The starting design was a 124-residue nanobody set against a largely helical patch of a bacterial HD/PDEase domain-containing protein. All structures and outcomes described here came from computational prediction and may not reflect real binding.

Target sequence: MDFGCAAYCPYAEQCVGDLPPELLAQKEDLLKDRVAIEMKRYFKNDFKRIGHASRVARYAERIGKKEKGNPAVVLAAAYLHDIGIHEAENKHGSTAAEFQETEGPPIAKSILVKLGAKEELIDEVCDIIAHHHHPRSGDSINFKIVYDSDLLENLDEKQKKKPMATEKLRGIIAKSFLTESGREMANEVLLGT

Starting nanobody, numbered sequentially along the chain: QVQLVESGGGLVQAGGSLKVSCAASGRHSYLGLMAWFRQAPGKEREFVSGIRISGRAKYADSVKGRFTISRDNTKNTVSLQMDSLKPEDTAVYYCAATSRLRKSYYLEEDYDYWGQGTQVTVSS

Co-folded model of the target and the binder:
């Protein structure tokens, strides 16, 4: 296995903290790829969950760029938002949202610590995961990007299995999305407009 | 709704050590920030220490180097290891928590959930 920064710098957090802004941005890009790898490692052969998380991350990257979200936070949260689903089933016999939101943050924290992520990023990613089914007043743009991306992917999956009427879908897009860019993308992806 | 229950309080001699713990339970029990406050007789309640899910912690100046806060995110518990205890550490110790990210460690009004408190008494 490759060690990355840890193999060449035993104090990986200090390495990140001392880097010029350009190299910090490059390091943060590597974080998203390493998070994706850890998510896949955690889910093992649950290809449905891996696929869902990866597609949500792709939407989150596109929406986040237009909404000027923080890519490191947004993509880490997108990849990890469902990380609690296996533990929710194991501990509670249910994958209901409240159990996923309870079990996900400790797992995400453990992964992000392993990868040397900054404490502030860990706190924000865990906050997003803990509330990703329940929007609140005052939610950050980063939360909203992840929420919209997950909603879009869920709606796209549902449309492939059992399409809903166009007018109902328009209503959901207008009512349920939290960002303008998320609504625009949902119109393009789900309605071809 | 989150319930916080403290334990581990008691009587200890000056210079001694004590550990207090707080367990969170209830529906949707994610707590992004957990903290300890204390109230001595006749005084206002004051911040002692707080810790975020990442492990990032803050301490009141009066306890730095003597107290150590830790949390177990799997069990959803926070603990305060109190070493080199002094009589002025005598107080009711309260566990406090909030699920919200953008809250101050230090301000009582920023915490949504509070325990009933546990008495710590340090004899001279």

In the binder's CDR1, Arg27 formed a salt bridge with target Glu98, His28 hydrogen-bonded to target Glu101, and Tyr30 lay against target Pro105, Cys126, Asp127, Ala130 and His131. In CDR2, Arg52, Ile53 and Ser54 gathered around target Asp123, while Arg56 met target Glu119. Framework Asn73 touched target Pro106, and Leu101 of CDR3 rested on target Asp123, Glu124 and Asp127. This design was the first lead.

## Trial 1

The Arg100→Met + Arg102→Ser variant was predicted to associate with the target more readily than the starting design. In CDR3, Arg100 had only grazed target Asp127 and Ser137, whereas methionine settled against Arg136 in a target loop. Removing a positive charge beside that arginine may have helped. Position 102 made no lasting contact in either form. Binder Ile53 also gained contact with target Lys109, although the Arg27 salt bridge was lost. Both changes were carried forward.

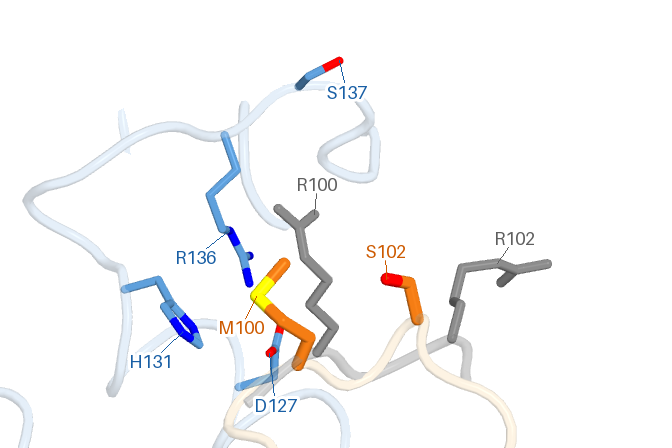
Arg100→Met + Arg102→Ser near target Asp127, His131, Arg136 and Ser137, with old side chains gray, new ones orange and target residues blue. Throughout, dashed lines are the polar contacts of just the one model drawn; some don't hold up in repeat predictions, and the text doesn't count them.

## Trial 2

With Tyr30→Val + Ser54→Arg, the complex was likely much looser than with the current lead, and no reliable pose emerged. Valine probably could not cover target Pro105, Ala130 and His131 as the ring had. Arginine also replaced a small serine that touched target Glu119 and Ile122 and hydrogen-bonded to Asp123 through both backbone and side chain.

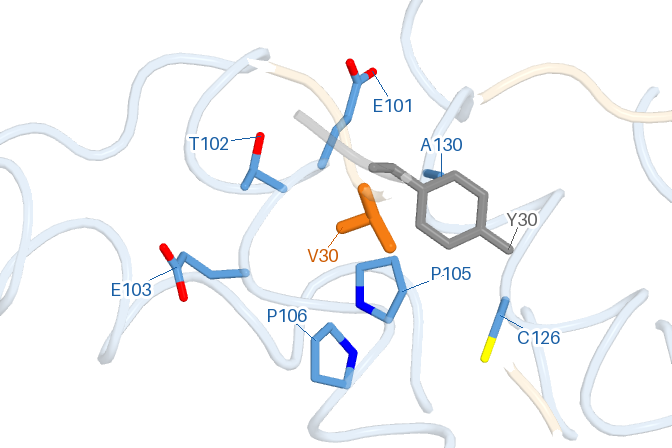
Tyr30→Val, overlaid on the earlier pose, near target Pro105, Cys126 and Ala130.

## Trial 3

Swapping in Gly55→Asp + Arg56→Lys was expected to give a stronger binder. Gly55 of CDR2 had scarcely reached the target, but aspartate formed a salt bridge with target Lys109. Lys56 kept the arginine's contact with target Glu119 and its salt bridge to Glu120, giving up the one to Asp123. In CDR1, Arg27 and His28 regained contact with target Glu98 and Glu101. The new charge pair plausibly contributed, though it was not tested alone. This variant became the current lead.

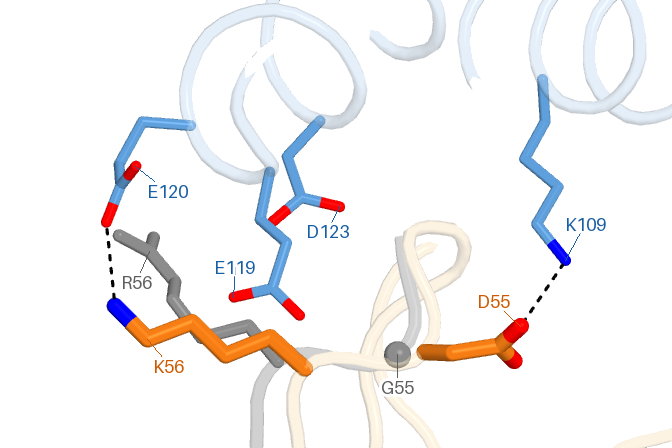
Gly55→Asp + Arg56→Lys with target Lys109, Glu119, Glu120 and Asp123.

## Trial 4

Tyr30→Gly + Leu101→Phe likely made a far poorer binder than the current lead. Glycine offered only a backbone hydrogen bond to target His131 in place of the ring's broad packing, and binder Arg27 and His28 also lost packing. Phe101 touched the same three acidic target residues as leucine, so the contacts pointed more to position 30.

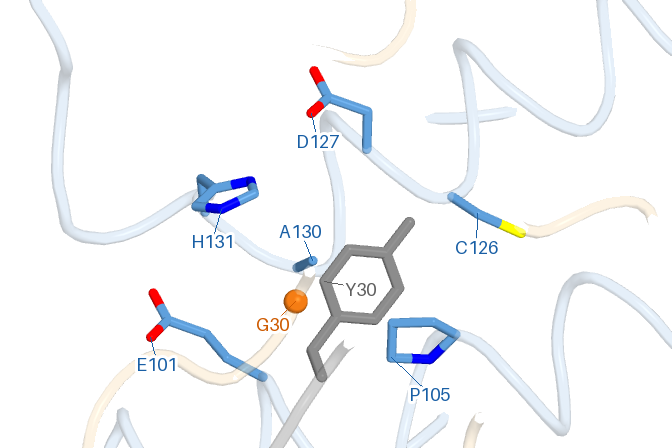
Tyr30→Gly near target Pro105, Ala130 and His131.

## Trial 5

The Ile53→Val + Ser54→Val variant was predicted to associate much less readily than the current lead, and it could not be placed with confidence. Ile53 had packed against target Pro105, Lys109 and Cys126. Valine offered less surface there and, at position 54, lacked a hydroxyl for target Asp123. Either loss could have mattered.

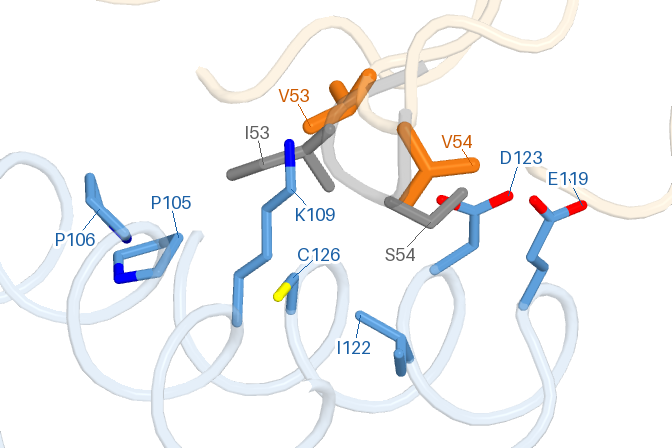
Ile53→Val + Ser54→Val near target Pro105, Lys109, Ile122, Asp123 and Cys126.

## Trial 6

The complex bearing Ile53→Arg + Leu101→Phe was likely far looser than that of the current lead. Its pose was uncertain, but arginine would have brought a positive charge into a partly nonpolar site beside target Lys109. The bulkier ring at position 101 may have added to the penalty.

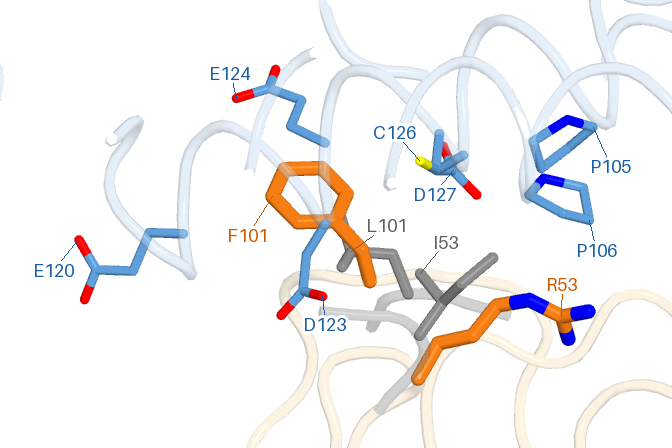
Ile53→Arg + Leu101→Phe near target Pro105, Asp123, Glu124, Cys126 and Asp127.

## Trial 7

Introducing Ile53→Asn + Ser54→Gly was expected to weaken binding sharply, and no dependable binding position was found. Polar asparagine presumably suited target Pro105 and Cys126 poorly, while glycine removed the side chain that had hydrogen-bonded to target Asp123.

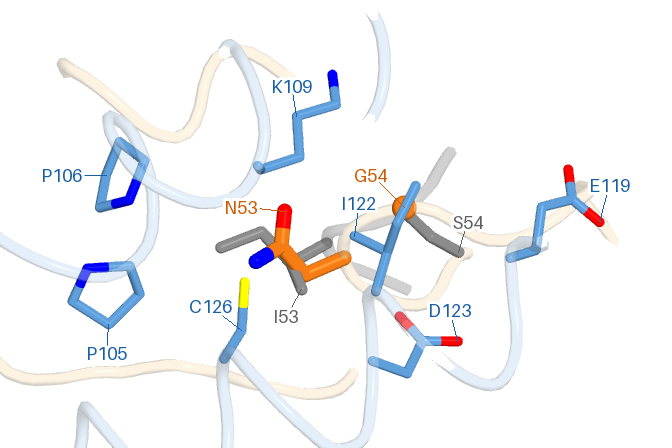
Ile53→Asn + Ser54→Gly, overlaid on the earlier pose, near target Pro105, Asp123 and Cys126.

## Trial 8

Asp55→Lys + Leu101→Pro likely gave a much poorer binder than the current lead, with no well-defined pose. The charge reversal would have set lysine against target Lys109, the aspartate's former partner. Proline, which constrains the backbone and has no amide hydrogen, may also have disturbed the fit of CDR3 against target Asp127.

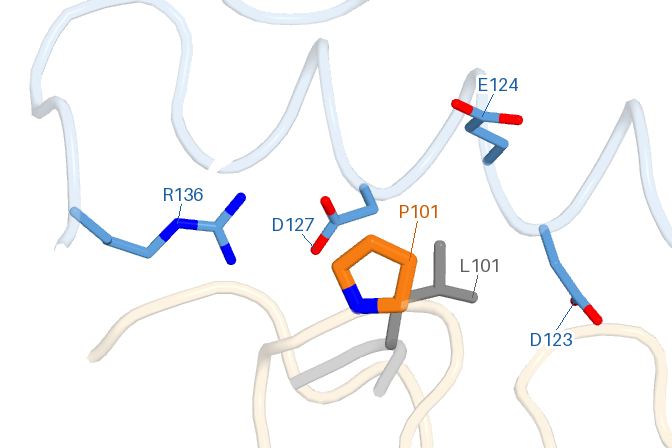
Leu101→Pro near target Asp123, Glu124, Asp127 and Arg136.

## Trial 9

The Tyr30→Trp + Leu101→Phe variant was predicted to associate far less readily than the current lead. Tryptophan kept target Pro105 and Ala130 and reached Cys126 and Asp127, but lost His131. Binder Arg27 and His28 lost their contacts with target Glu98 and Glu101, suggesting that the larger ring shifted CDR1. Phe101 kept leucine's partners, and binder Ile53 gained a backbone hydrogen bond to target Lys109, so the contacts did not fully explain so large a drop.

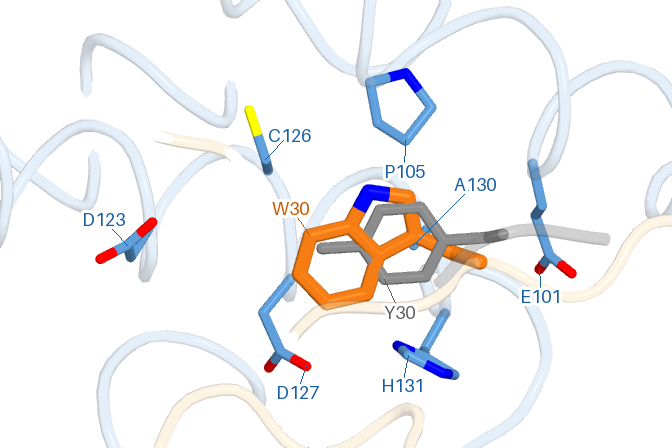
Tyr30→Trp near target Pro105, Cys126, Asp127, Ala130 and His131.

## Trial 10

With Ile53→Arg + Ser99→Gly + Leu101→Val, the complex was likely much looser than with the current lead, and its arrangement was unresolved. Arginine again faced target Lys109, and valine shortened the side chain lying on target Asp123, Glu124 and Asp127. Ser99 had only brushed the target, though glycine could have made CDR3 more flexible.

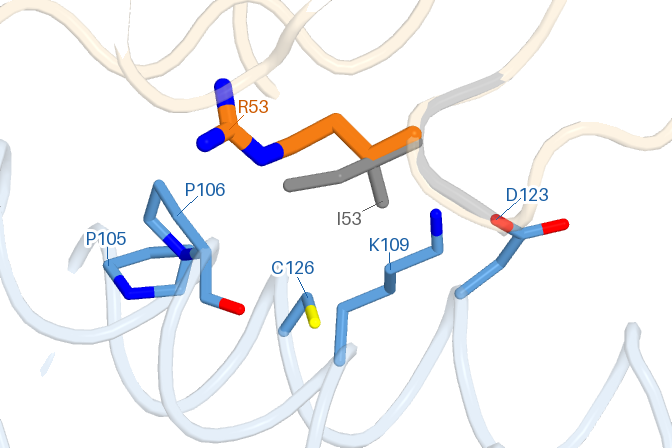
Ile53→Arg, overlaid on the earlier pose, near target Pro105, Lys109 and Cys126.

## Trial 11

Swapping in Ser29→Ile + Tyr30→Phe + Leu101→Ala was expected to leave a far weaker binder. Position 29 remained at the margin, by target Thr102, and Phe30 kept the tyrosine's contacts while adding target Cys126 and Asp127. Ala101 no longer reached target Glu124, and binder Arg27 lost target Glu98. Reduced packing at position 101 was a plausible cause, but a role for the missing tyrosine hydroxyl could not be excluded.

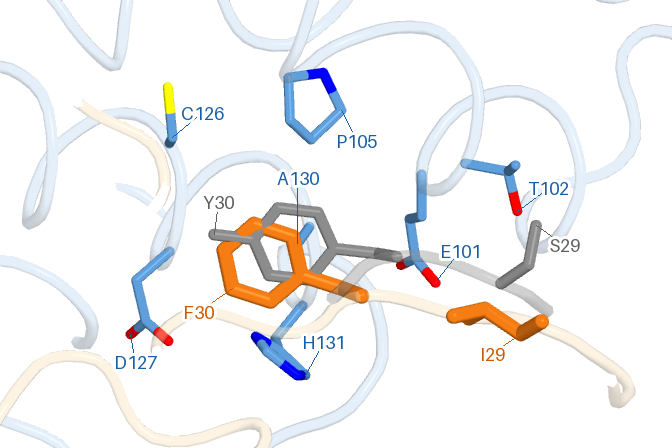
Ser29→Ile + Tyr30→Phe near target Thr102, Pro105, Ala130 and His131.

## Trial 12

Arg27→Tyr + Ile53→Met likely made a poorer binder than the current lead. Methionine retained isoleucine's contacts and added target Pro106. Tyr27, however, made no steady contact where arginine had met target Glu98, and binder His28 moved from target Glu101 to Phe99 and Thr102. The loss of a positive charge near the acidic Glu98 may have outweighed the extra packing.

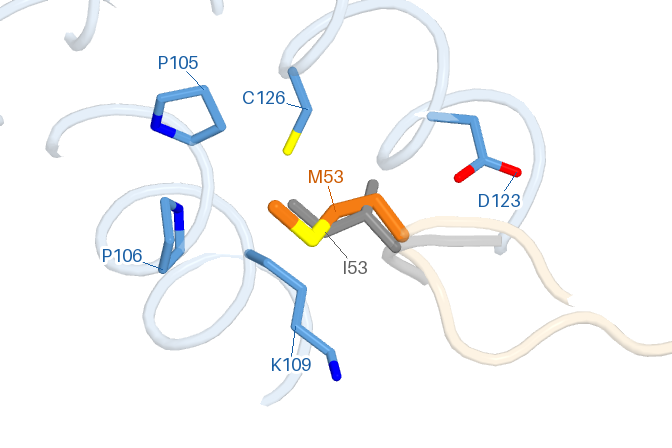
Ile53→Met with target Pro105, Pro106, Lys109 and Cys126.

## Trial 13

The Ile53→Lys + Leu101→Ile variant was predicted to associate much less readily than the current lead and had no trustworthy pose. Like arginine, lysine would have placed a positive charge beside target Lys109. Isoleucine preserved leucine's size but branches nearer the backbone, which may have altered its fit.

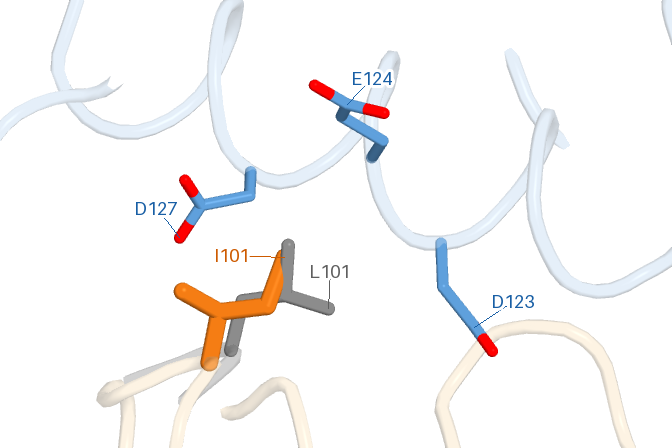
Leu101→Ile, overlaid on the earlier pose, near target Asp123, Glu124 and Asp127.

## Trial 14

The complex bearing Tyr30→Asn + Arg52→Tyr + Leu101→Ile was likely far looser than that of the current lead, and its geometry was uncertain. The changes removed the ring on target Pro105, Ala130 and His131, took a positive charge away from target Asp123, and reshaped position 101. Their effects could not be separated.

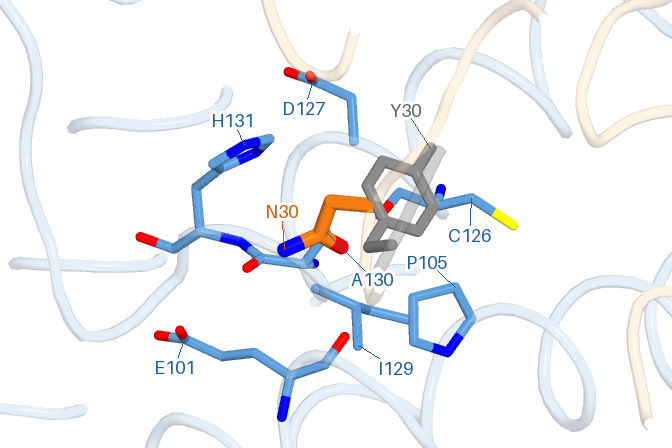
Tyr30→Asn, overlaid on the earlier pose, near target Pro105, Ala130 and His131.

## Trial 15

Introducing Ser29→Thr + Ile53→Phe + Leu107→Lys was expected to strengthen binding. Phe53 kept target Pro105, Lys109 and Cys126, added Pro106, and made backbone hydrogen bonds with Lys109 and Asp123. Binder Tyr30 extended onto target Cys126 and Asp127, while His28 lost target Glu98 and Glu101. Thr29 remained marginal and Lys107 made no lasting contact, so fuller packing by the new ring was the likeliest explanation, though it was not isolated. All three changes were kept.

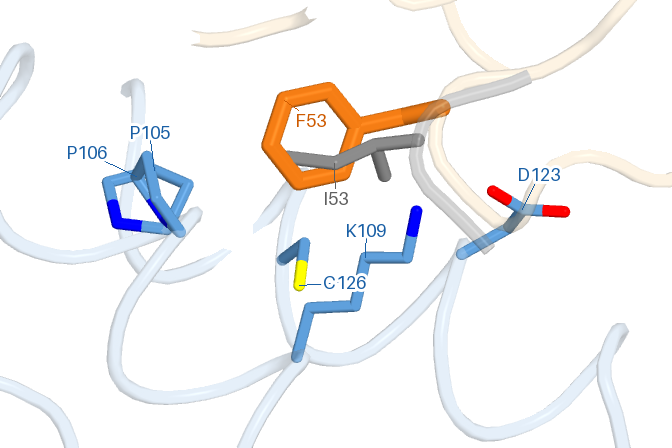
Ile53→Phe with target Pro105, Pro106, Lys109, Asp123 and Cys126.

## Final design and target preferences

The best design combined Ser29→Thr, Ile53→Phe, Gly55→Asp, Arg56→Lys, Arg100→Met, Arg102→Ser and Leu107→Lys. It had a confidently modelled interface and was predicted to bind far better than the starting design.

Final sequence: QVQLVESGGGLVQAGGSLKVSCAASGRHTYLGLMAWFRQAPGKEREFVSGIRFSDKAKYADSVKGRFTISRDNTKNTVSLQMDSLKPEDTAVYYCAATSMLSKSYYKEEDYDYWGQGTQVTVSS

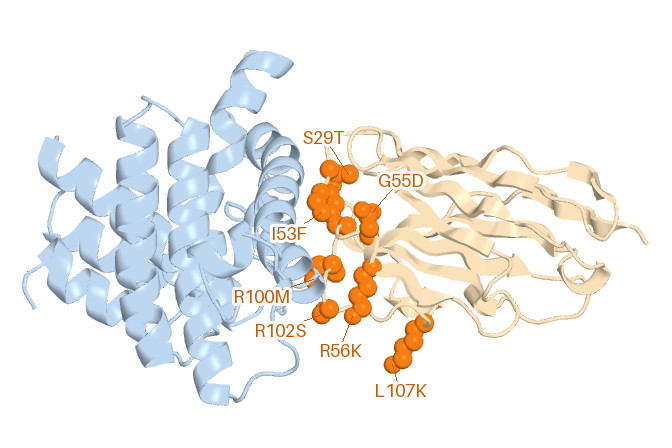
The final complex, with the target pale blue, the binder pale orange and side chains that differ from the start as orange spheres.

The predictions favored large, uncharged binder side chains around target Pro105 and Cys126: tyrosine at position 30 and phenylalanine at 53. They also favored Leu101 across target Asp123, Glu124 and Asp127, and the small, hydrogen-bonding Ser54 at target Asp123. Around this core, the preferred design matched charges, with binder Arg27 at target Glu98, Arg52 near Asp123, Asp55 at Lys109 and Lys56 at Glu120. Binder His28 lay against target His92, Phe99 and Thr102.

The predictions disfavored small, polar or positively charged residues at binder position 53, a positive charge at 55, and every tested replacement of Tyr30, Ser54 or Leu101. Because changes always came in groups, these preferences remained inferences, and some conservative replacements may have suffered from the changes that accompanied them.